# Reshaping a minibinder against a Spo0A C-terminal domain protein

The target, a sporulation initiation factor Spo0A C-terminal domain-containing protein from Cuneatibacter sp. NSJ-177: MYTKLVKSVILRIAGRPTAIGYRQLTKAVTLVYQSGGTDRNLTTVIYPQIAEEMGSTPQTVARNIARAVEDCWEHGDRKNLEGIARRRLNEKPSPGELIYYIYQYCADMLDGRIKQ

The starting design, a 73-residue minibinder: QSMAEQYLEAYDRFSDEADERAARRAERRARREAQGGEDEEEAEADEEEERQEERNAPPFPPFPPFLPYNPNQ

In silico complex, binder last:
Amino acid sequence: MYTKLVKSVILRIAGRPTAIGYRQLTKAVTLVYQSGGTDRNLTTVIYPQIAEEMGSTPQTVARNIARAVEDCWEHGDRKNLEGIARRRLNEKPSPGELIYYIYQYCADMLDGRIKQ
Amino acid sequence: QSMAEQYLEAYDRFSDEADERAARRAERRARREAQGGEDEEEAEADEEEERQEERNAPPFPPFPPFLPYNPNQ
């Protein structure tokens, strides 16, 4: 349920939603949600878990997610991205910022704090 | 069922099938490692397979008119 909601957000912000970085971004957001939204280190906890599941490396996962962030910024719908983040964005968010924006937006939707 | 829901279901299927292929690649790599046979050529081949899958993926262009948008500001 949560993962499918994350995918619905991906479809609203992505330029090319089939890029592997969006699948890895979805996994990262889901891992943050499963941990109760507590602080998780991307490079020491999140990315290694994704890399193990997908037979990849943490460095490749980081590169793929960074490319997805660039794609949604350069080729996606900027107004939808700002809507998900619930703030104006004057520069491309970091991968960690985007993960948090998506996580919080989806969590609030499930709690009934945001209408779609 | 709305068009937006059908679009999401198609993307969800695409995403799940891609993840299944990735899991099978991960299992092949783990088996090869357990038998002592991992090298850079195999890692490059796995990465090229992933890139080719992205190139061959079905189109999912953004459809803003089909996705309700109501950001809370």

The site on the target combined positive charges (K4, K7, R12, R23 and K27), a nonpolar patch around L11, a loop containing P17 and T18, and a helix end at M54 and G55. The binder laid its first helix across this surface, while a proline-rich loop near its C-terminus reached toward the target's T18.

All structures and binding outcomes here were computed, not measured. Each design added mutations to the current lead, the best binder up to that point, and was compared with it.

## The far end of the first helix

Against the target, the R29Y/Y69W design was predicted to perform far worse than the starting binder. The binder's R29 had hydrogen-bonded to the backbone of target G55, while Y69, in the loop, had no lasting contact. The new design had no reliable pose. Losing that hydrogen bond is a plausible cause, though the tryptophan could also have contributed.

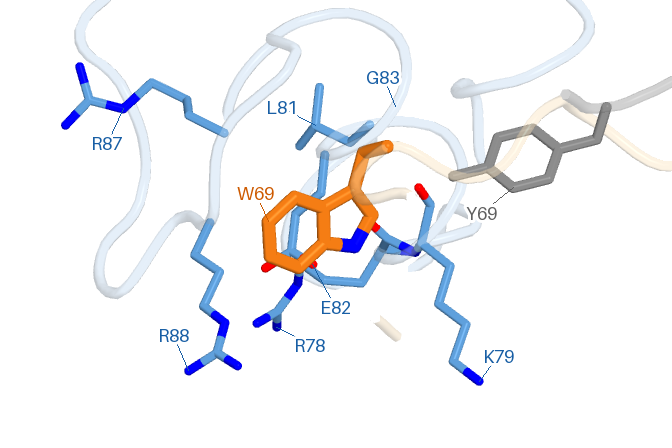
Y69W laid onto the earlier pose near target K79, E82 and R87, with the old side chain gray, the new one orange and target residues blue. These views use one predicted model apiece and draw its polar contacts as dashes; the description keeps to bonds found in a majority of the models.

With Q6R/R29K, predicted affinity improved, and this design became the current lead. The binder's K29 kept the hydrogen bond to the target's G55 backbone, as suits another long, flexible donor. Position 6 made no persistent contact before or after, and binder A22 stopped packing against target M54. These contacts did not explain the gain.

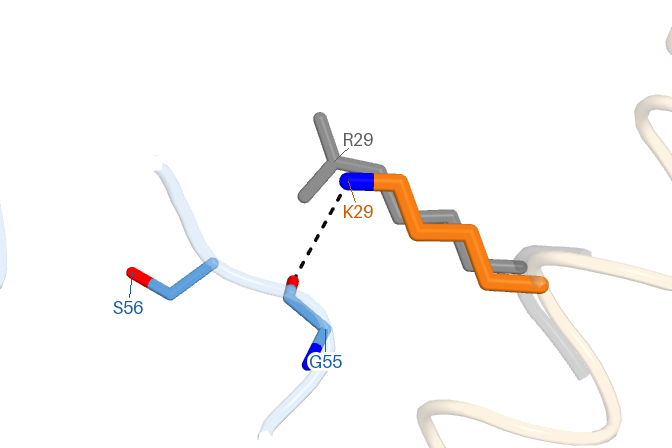
R29K beside target G55 and S56.

## The helix face and the binder's loop

D19Q/F66L gave what was expected to be a much looser binder than the current lead. The binder's D19 had formed salt bridges with target R23 and K27, and its F66 had rested against target R12. No dependable pose emerged. Glutamine lacks the charge for those bridges and leucine lacks a ring to lay against arginine, so either may have mattered.

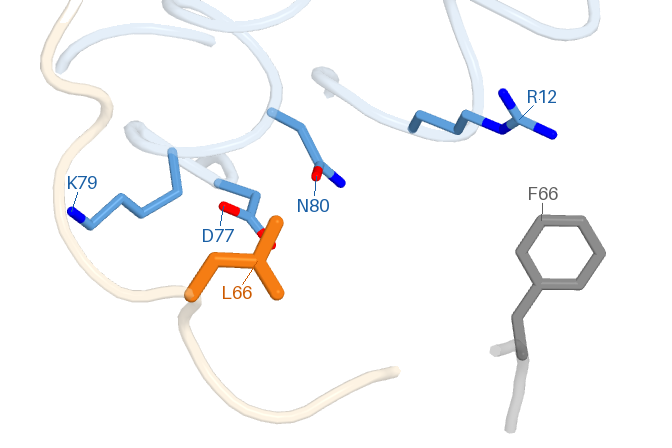
F66L laid onto the earlier pose near target R12, D77, K79 and N80.

Compared with the current lead, Y11W/F14L/F66L showed a large loss of predicted affinity. The binder's Y11 had nestled among target K7, I10, L11 and P17 and hydrogen-bonded to the P17 backbone. Its F14 had covered target T18, and its F66 target R12. Tryptophan is bulkier than tyrosine and lacks the hydroxyl, but with several rings changed and no trustworthy pose, the cause stayed open.

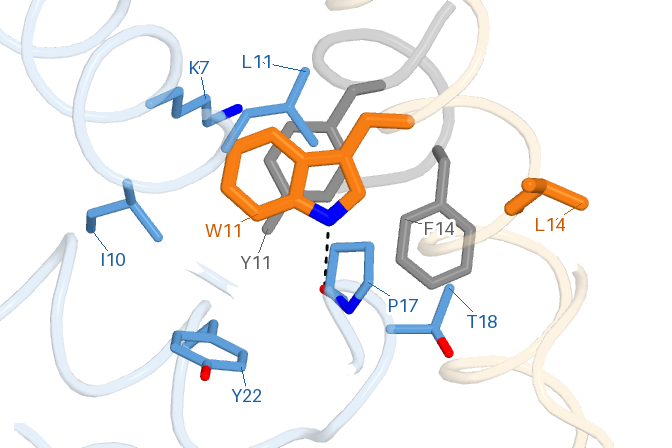
Y11W and F14L with target K7, I10, L11, P17, T18 and Y22.

Following K29V, the binder was predicted to bind far more weakly. This mutation came alone, and the complex could no longer be placed with confidence. Valine cannot donate the side-chain hydrogen bond that lysine made to the target's G55 backbone, and it is less comfortable in a helix. Together with the arginine and tyrosine results, this suggested that the position needed a long, positively charged donor.

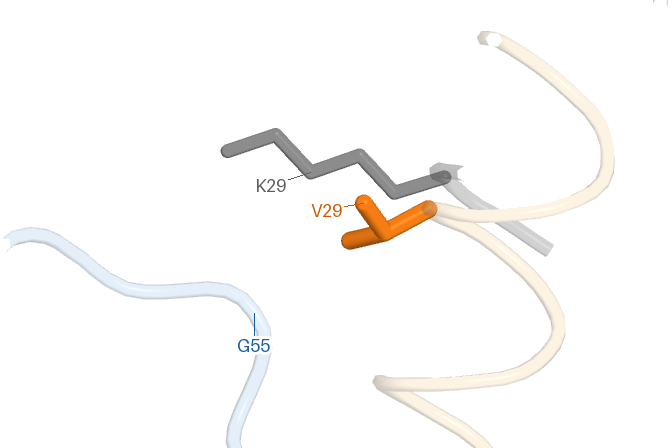
K29V laid onto the earlier pose beside target G55.

The D19E/F60S/P71Q design performed far worse than the current lead in the predictions. Binder D19 had paired with target R23 and K27, and binder F60 had leaned on target P17, while P71 had no regular partner. The resulting pose was uncertain. Glutamate kept the negative charge, so its extra length may have been a poor fit, but serine's removal of the loop's ring could equally have been responsible.

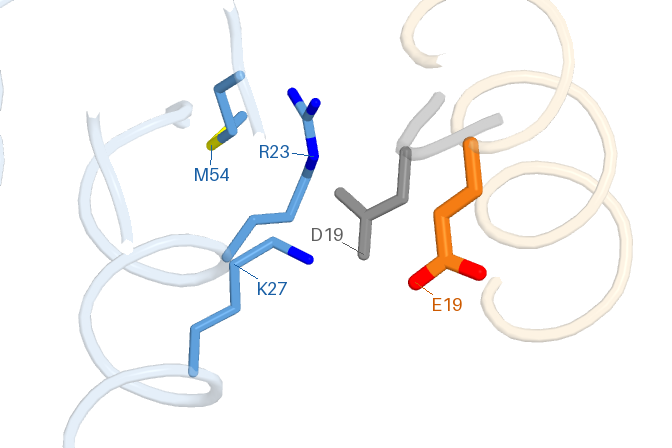
D19E laid onto the earlier pose near target R23, K27 and M54.

## Small side chains at the interface

Predicted affinity diminished with A26G/F63Y/N72Q. The binder's A26 had packed against target M54, whereas glycine only grazed M54 and G55. In the binder's loop, Y63 picked up a contact with target R12, and position 72 stayed unengaged. Glycine removes a methyl group and loosens helices, which may have outweighed the new contact.

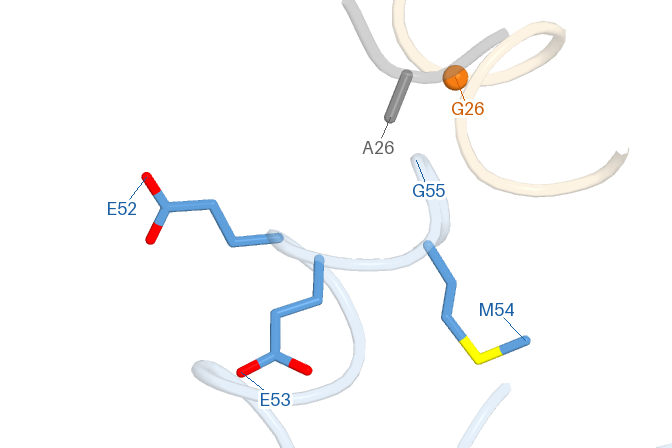
A26G beside target E53, M54 and G55.

A57T was modelled to be about as tight a binder as the current lead. In the binder's loop, alanine had only brushed target T18, and the larger threonine settled against it. That added contact brought no evident benefit, and the mutation was not carried forward.

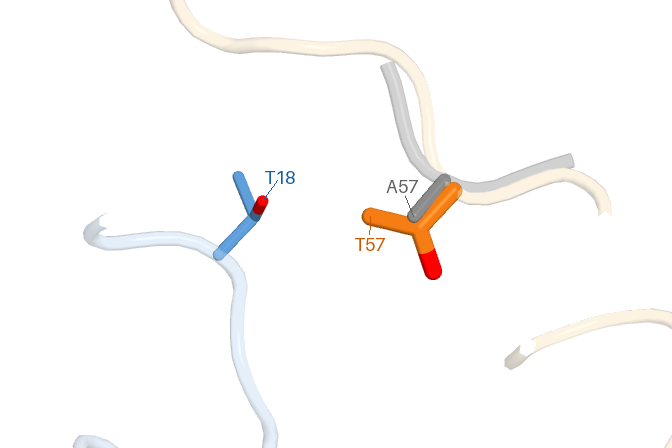
A57T beside target T18.

Relative to the current lead, the binder carrying S15L showed a steep drop in computed affinity. Serine had sat against target K7, and leucine reached both K7 and R23. Elsewhere, binder D12 lost its packing on target K4, and binder R25 came close to target R23, bringing like charges together. The larger side chain seems to have disturbed how the helix sat, despite touching more of the target.

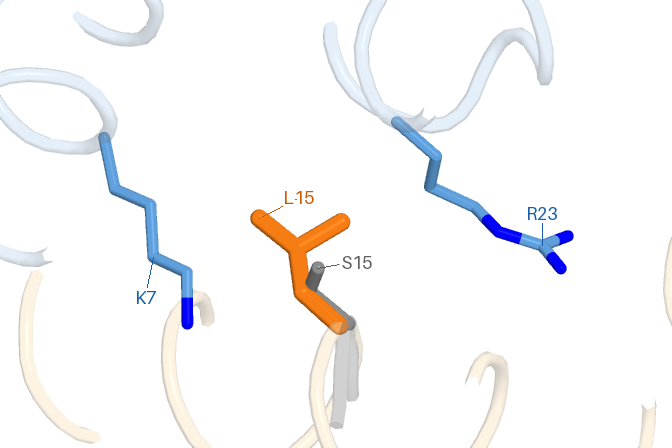
S15L with target K7 and R23.

After L8V/D19G, predicted binding was much weaker. The binder's L8 had lain among target K4, K7, S8 and L11, and its D19 had bridged to target R23 and K27. No convincing pose remained. Valine has less reach than leucine, glycine has no charge, and both favor helices less, so there were several possible causes.

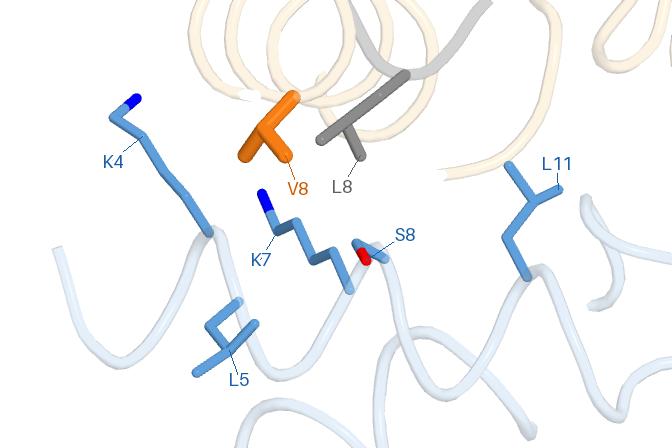
L8V among target K4, K7, S8 and L11.

Against the target, S15L/F60Y/Y69F was expected to fare far worse than the current lead. Binder S15 had contacted target K7, binder F60 had contacted target P17, and binder Y69 had just skimmed target R12 and Q116. The new design did not settle into a credible pose. Since S15L was costly by itself, this said little about the loop mutations.

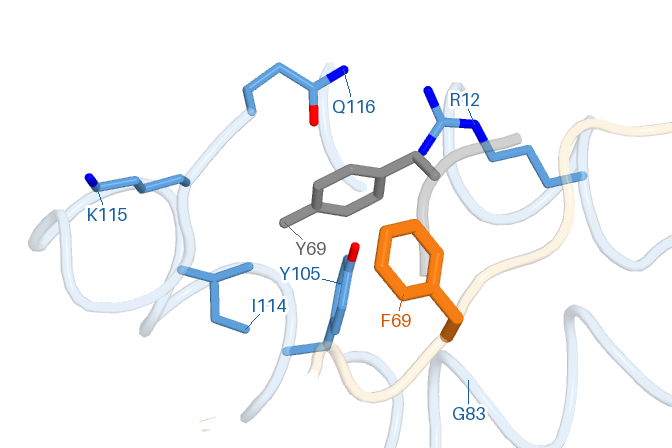
Y69F laid onto the earlier pose near target R12, Y105 and Q116.

## Around the target's M54 and T18

For A26F, computed affinity fell sharply. Alanine had fitted against target M54, but phenylalanine lay on G55 and the binder shifted. Binder S15 left target K7, and hydrogen bonds broke between the binder's A18 backbone and target R23, and between binder K29 and target G55. The ring probably needed more room than this spot offered, displacing contacts well along the helix.

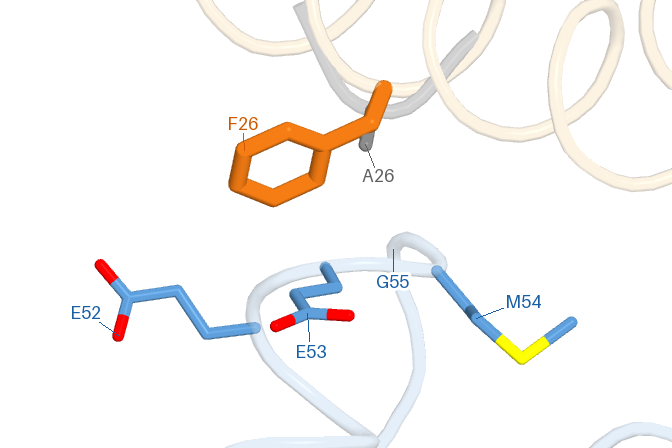
A26F beside target E53, M54 and G55.

F14Y/E27R/P61G produced a binder predicted to be tighter, and it became the current lead. Binder Y14 covered target T18 as phenylalanine had, position 27 still had no stable partner, and G61 came lightly against target G15 and P17. Glycine may have let the binder's loop relax, but the contacts changed little and no single mutation could be credited.

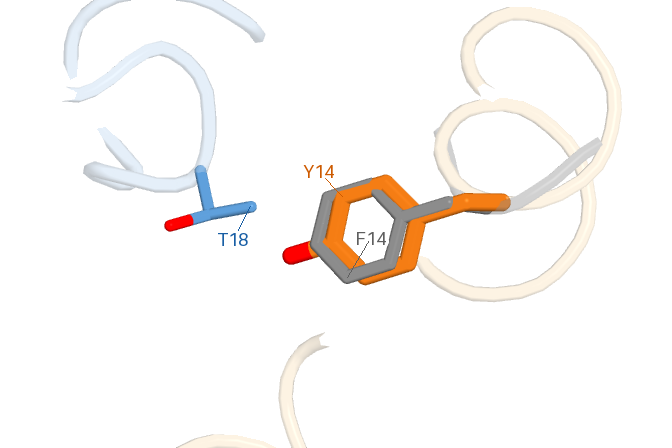
F14Y beside target T18.

In comparison with this new lead, D12N/A22L/A26I showed a large predicted loss of affinity. Binder D12 had lain against target K4 and K7, forming a salt bridge with K7. Binder A22 had sat at the fringe of target R23, E53 and M54, and A26 against M54. No reliable pose was found. Asparagine removed a charge while both alanines grew, and crowding at position 26 would be consistent with A26F.

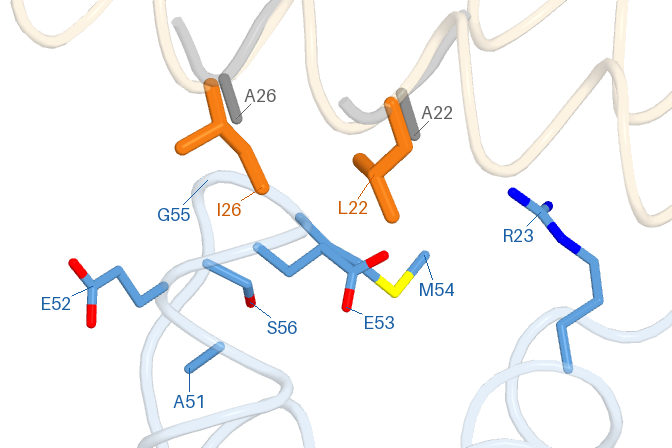
A26I and A22L laid onto the earlier pose near target R23, E53, M54 and G55.

Following F60K/Y69F, the binder was expected to bind more weakly. Position 60 traded packing on target T18 for a hydrogen bond to the target's G15 backbone, and position 69 remained without a lasting contact. The pose moved, and binder Y14 also left T18. Binder D19 gained packing on target K27, binder E53 a salt bridge with target R23, and binder F66 packing on target R12. These apparently did not make up for taking the aromatic rings off T18.

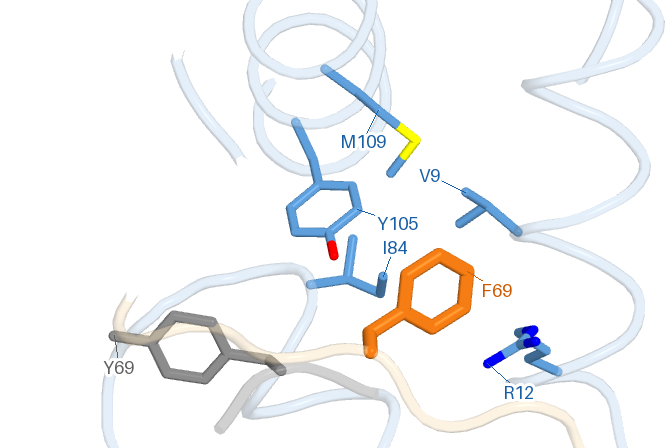
Y69F near target V9, R12 and Y105, with the old binder laid onto the new pose.

## Charges and rings along the helix and loop

The D12G/L67D design was computed to perform far worse than the current lead. The binder's D12 had packed against target K4 and K7 and paired its charge with K7, whereas L67 had no consistent contact. The pose became uncertain. As with asparagine, glycine removed the acid at position 12, a likely cost, although neither mutation was tested alone.

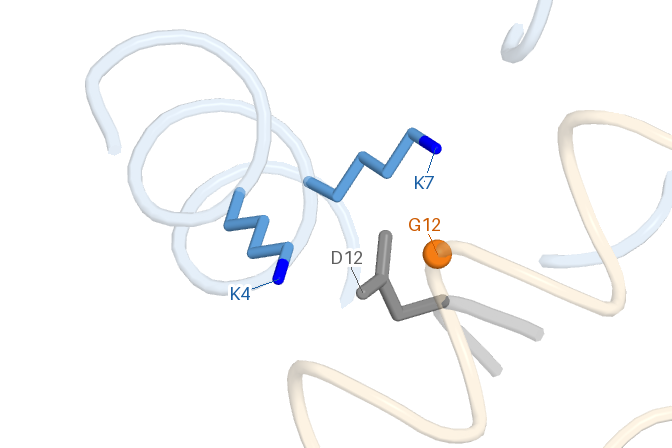
D12G beside target K4 and K7.

With P59D, predicted affinity improved, making this design the current lead. Neither proline nor aspartate at this loop position held a contact with the target, and binder D12 lost its packing on target K7 while keeping the salt bridge. The contacts offered no explanation. An extra negative charge might suit this positive site from a distance, or the loop might have benefited from more freedom.

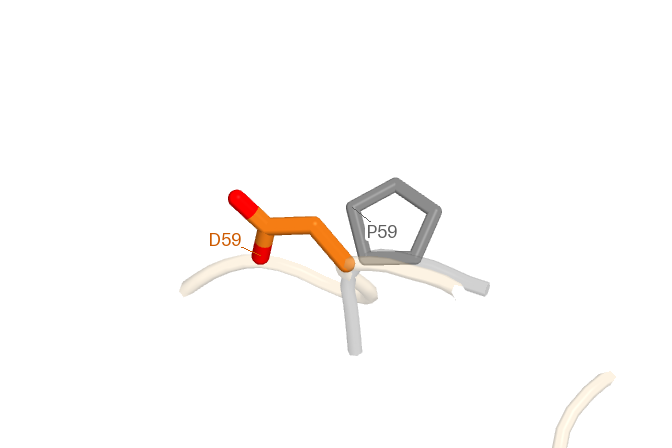
P59D, with no target residue close enough to be drawn.

E9P/D19T/A22L yielded a far looser binder than the current lead, according to the predictions. Binder P9 lost glutamate's salt bridge to target K4, and T19 only grazed target R23 and M54 where aspartate had bridged to R23 and K27. Binder L22 landed on target I20 as the pose shifted. New contacts appeared, including a salt bridge from binder E54 to target R16, but binder Y7, A18 and K29 lost their holds on target L11, R23 and G55, respectively. Lost charges, added bulk and a helix-breaking proline could all have contributed.

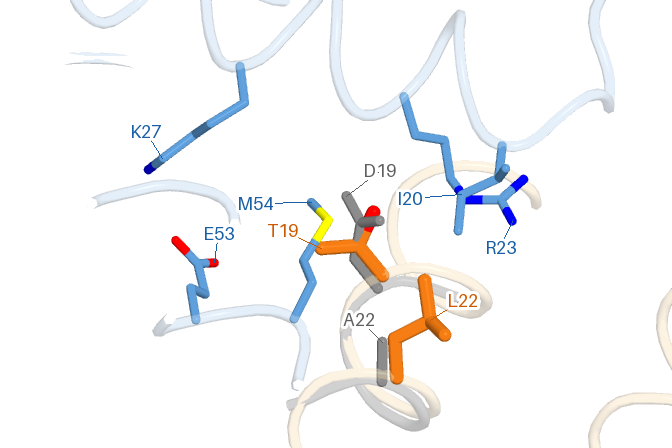
D19T and A22L with target I20, R23, K27 and M54.

Next to the current lead, Y11M/E50P/F60M showed a major loss of modelled affinity. Binder Y11 had fitted against target K7, L11 and P17 and hydrogen-bonded to the P17 backbone, and binder F60 had covered target T18. E50, in the binder's second helix, had no regular contact. No dependable pose resulted. Methionine offers neither a flat ring nor a hydroxyl, and the proline may also have disrupted its helix.

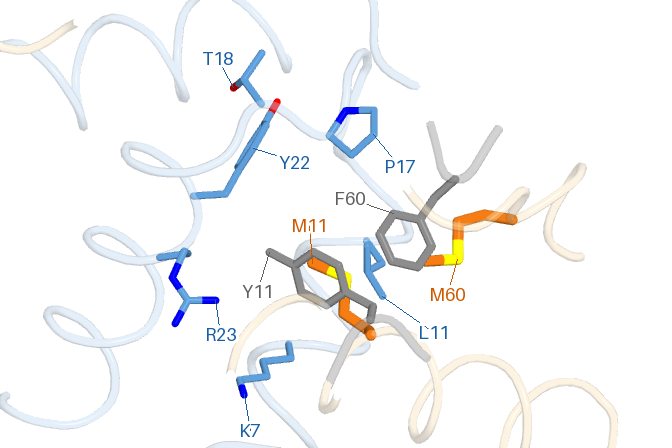
Y11M and F60M with target K7, L11, P17 and T18.

## The whole interface

The best design overall carried Q6R/F14Y/E27R/R29K/P59D/P61G. It was predicted to bind far better than the starting design, with a confidently modelled interface.

Its sequence: QSMAERYLEAYDRYSDEADERAARRARRKARREAQGGEDEEEAEADEEEERQEERNAPDFGPFPPFLPYNPNQ

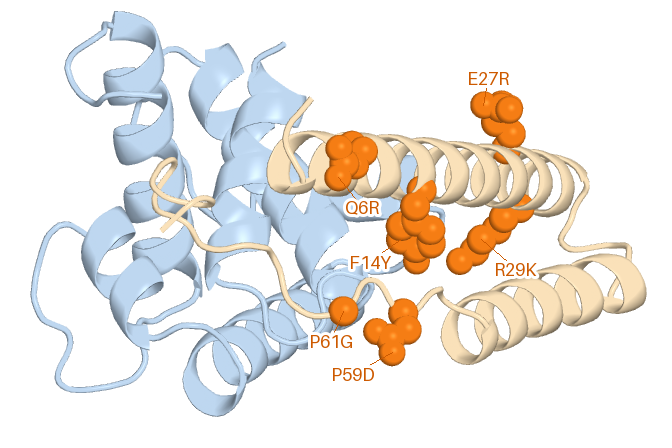
The final complex, with the target pale blue, the binder pale orange and side chains that differ from the start as orange spheres.

The predictions favored a binder whose first helix carried most of the interface. Its Y7, L8 and Y11 covered target L11, with Y11 also hydrogen-bonding to the target's P17 backbone. Its acids met the target's positive charges: E9 with K4, D12 and D16 with K7, and D19 with R23 and K27. Every design replacing L8, E9, Y11, D12 or D19 was predicted to be far worse, though always with other mutations present.

The clearest preferences came from single mutations. The predictions favored a small side chain at binder position 15, alanine at 26 against target M54, and a long donor such as lysine at 29 for the target's G55 backbone. They also favored aspartate over proline at 59, without any direct contact.

Around target T18, the favored arrangement kept aromatic rings at binder positions 14 and 60, joined by P58, while binder F63 lay against target L11 and R12. The predictions argued for avoiding bulk at binder positions 15 and 26, valine at 29 and, less certainly, the removal of the helix's acids or the rings at 11 and 60.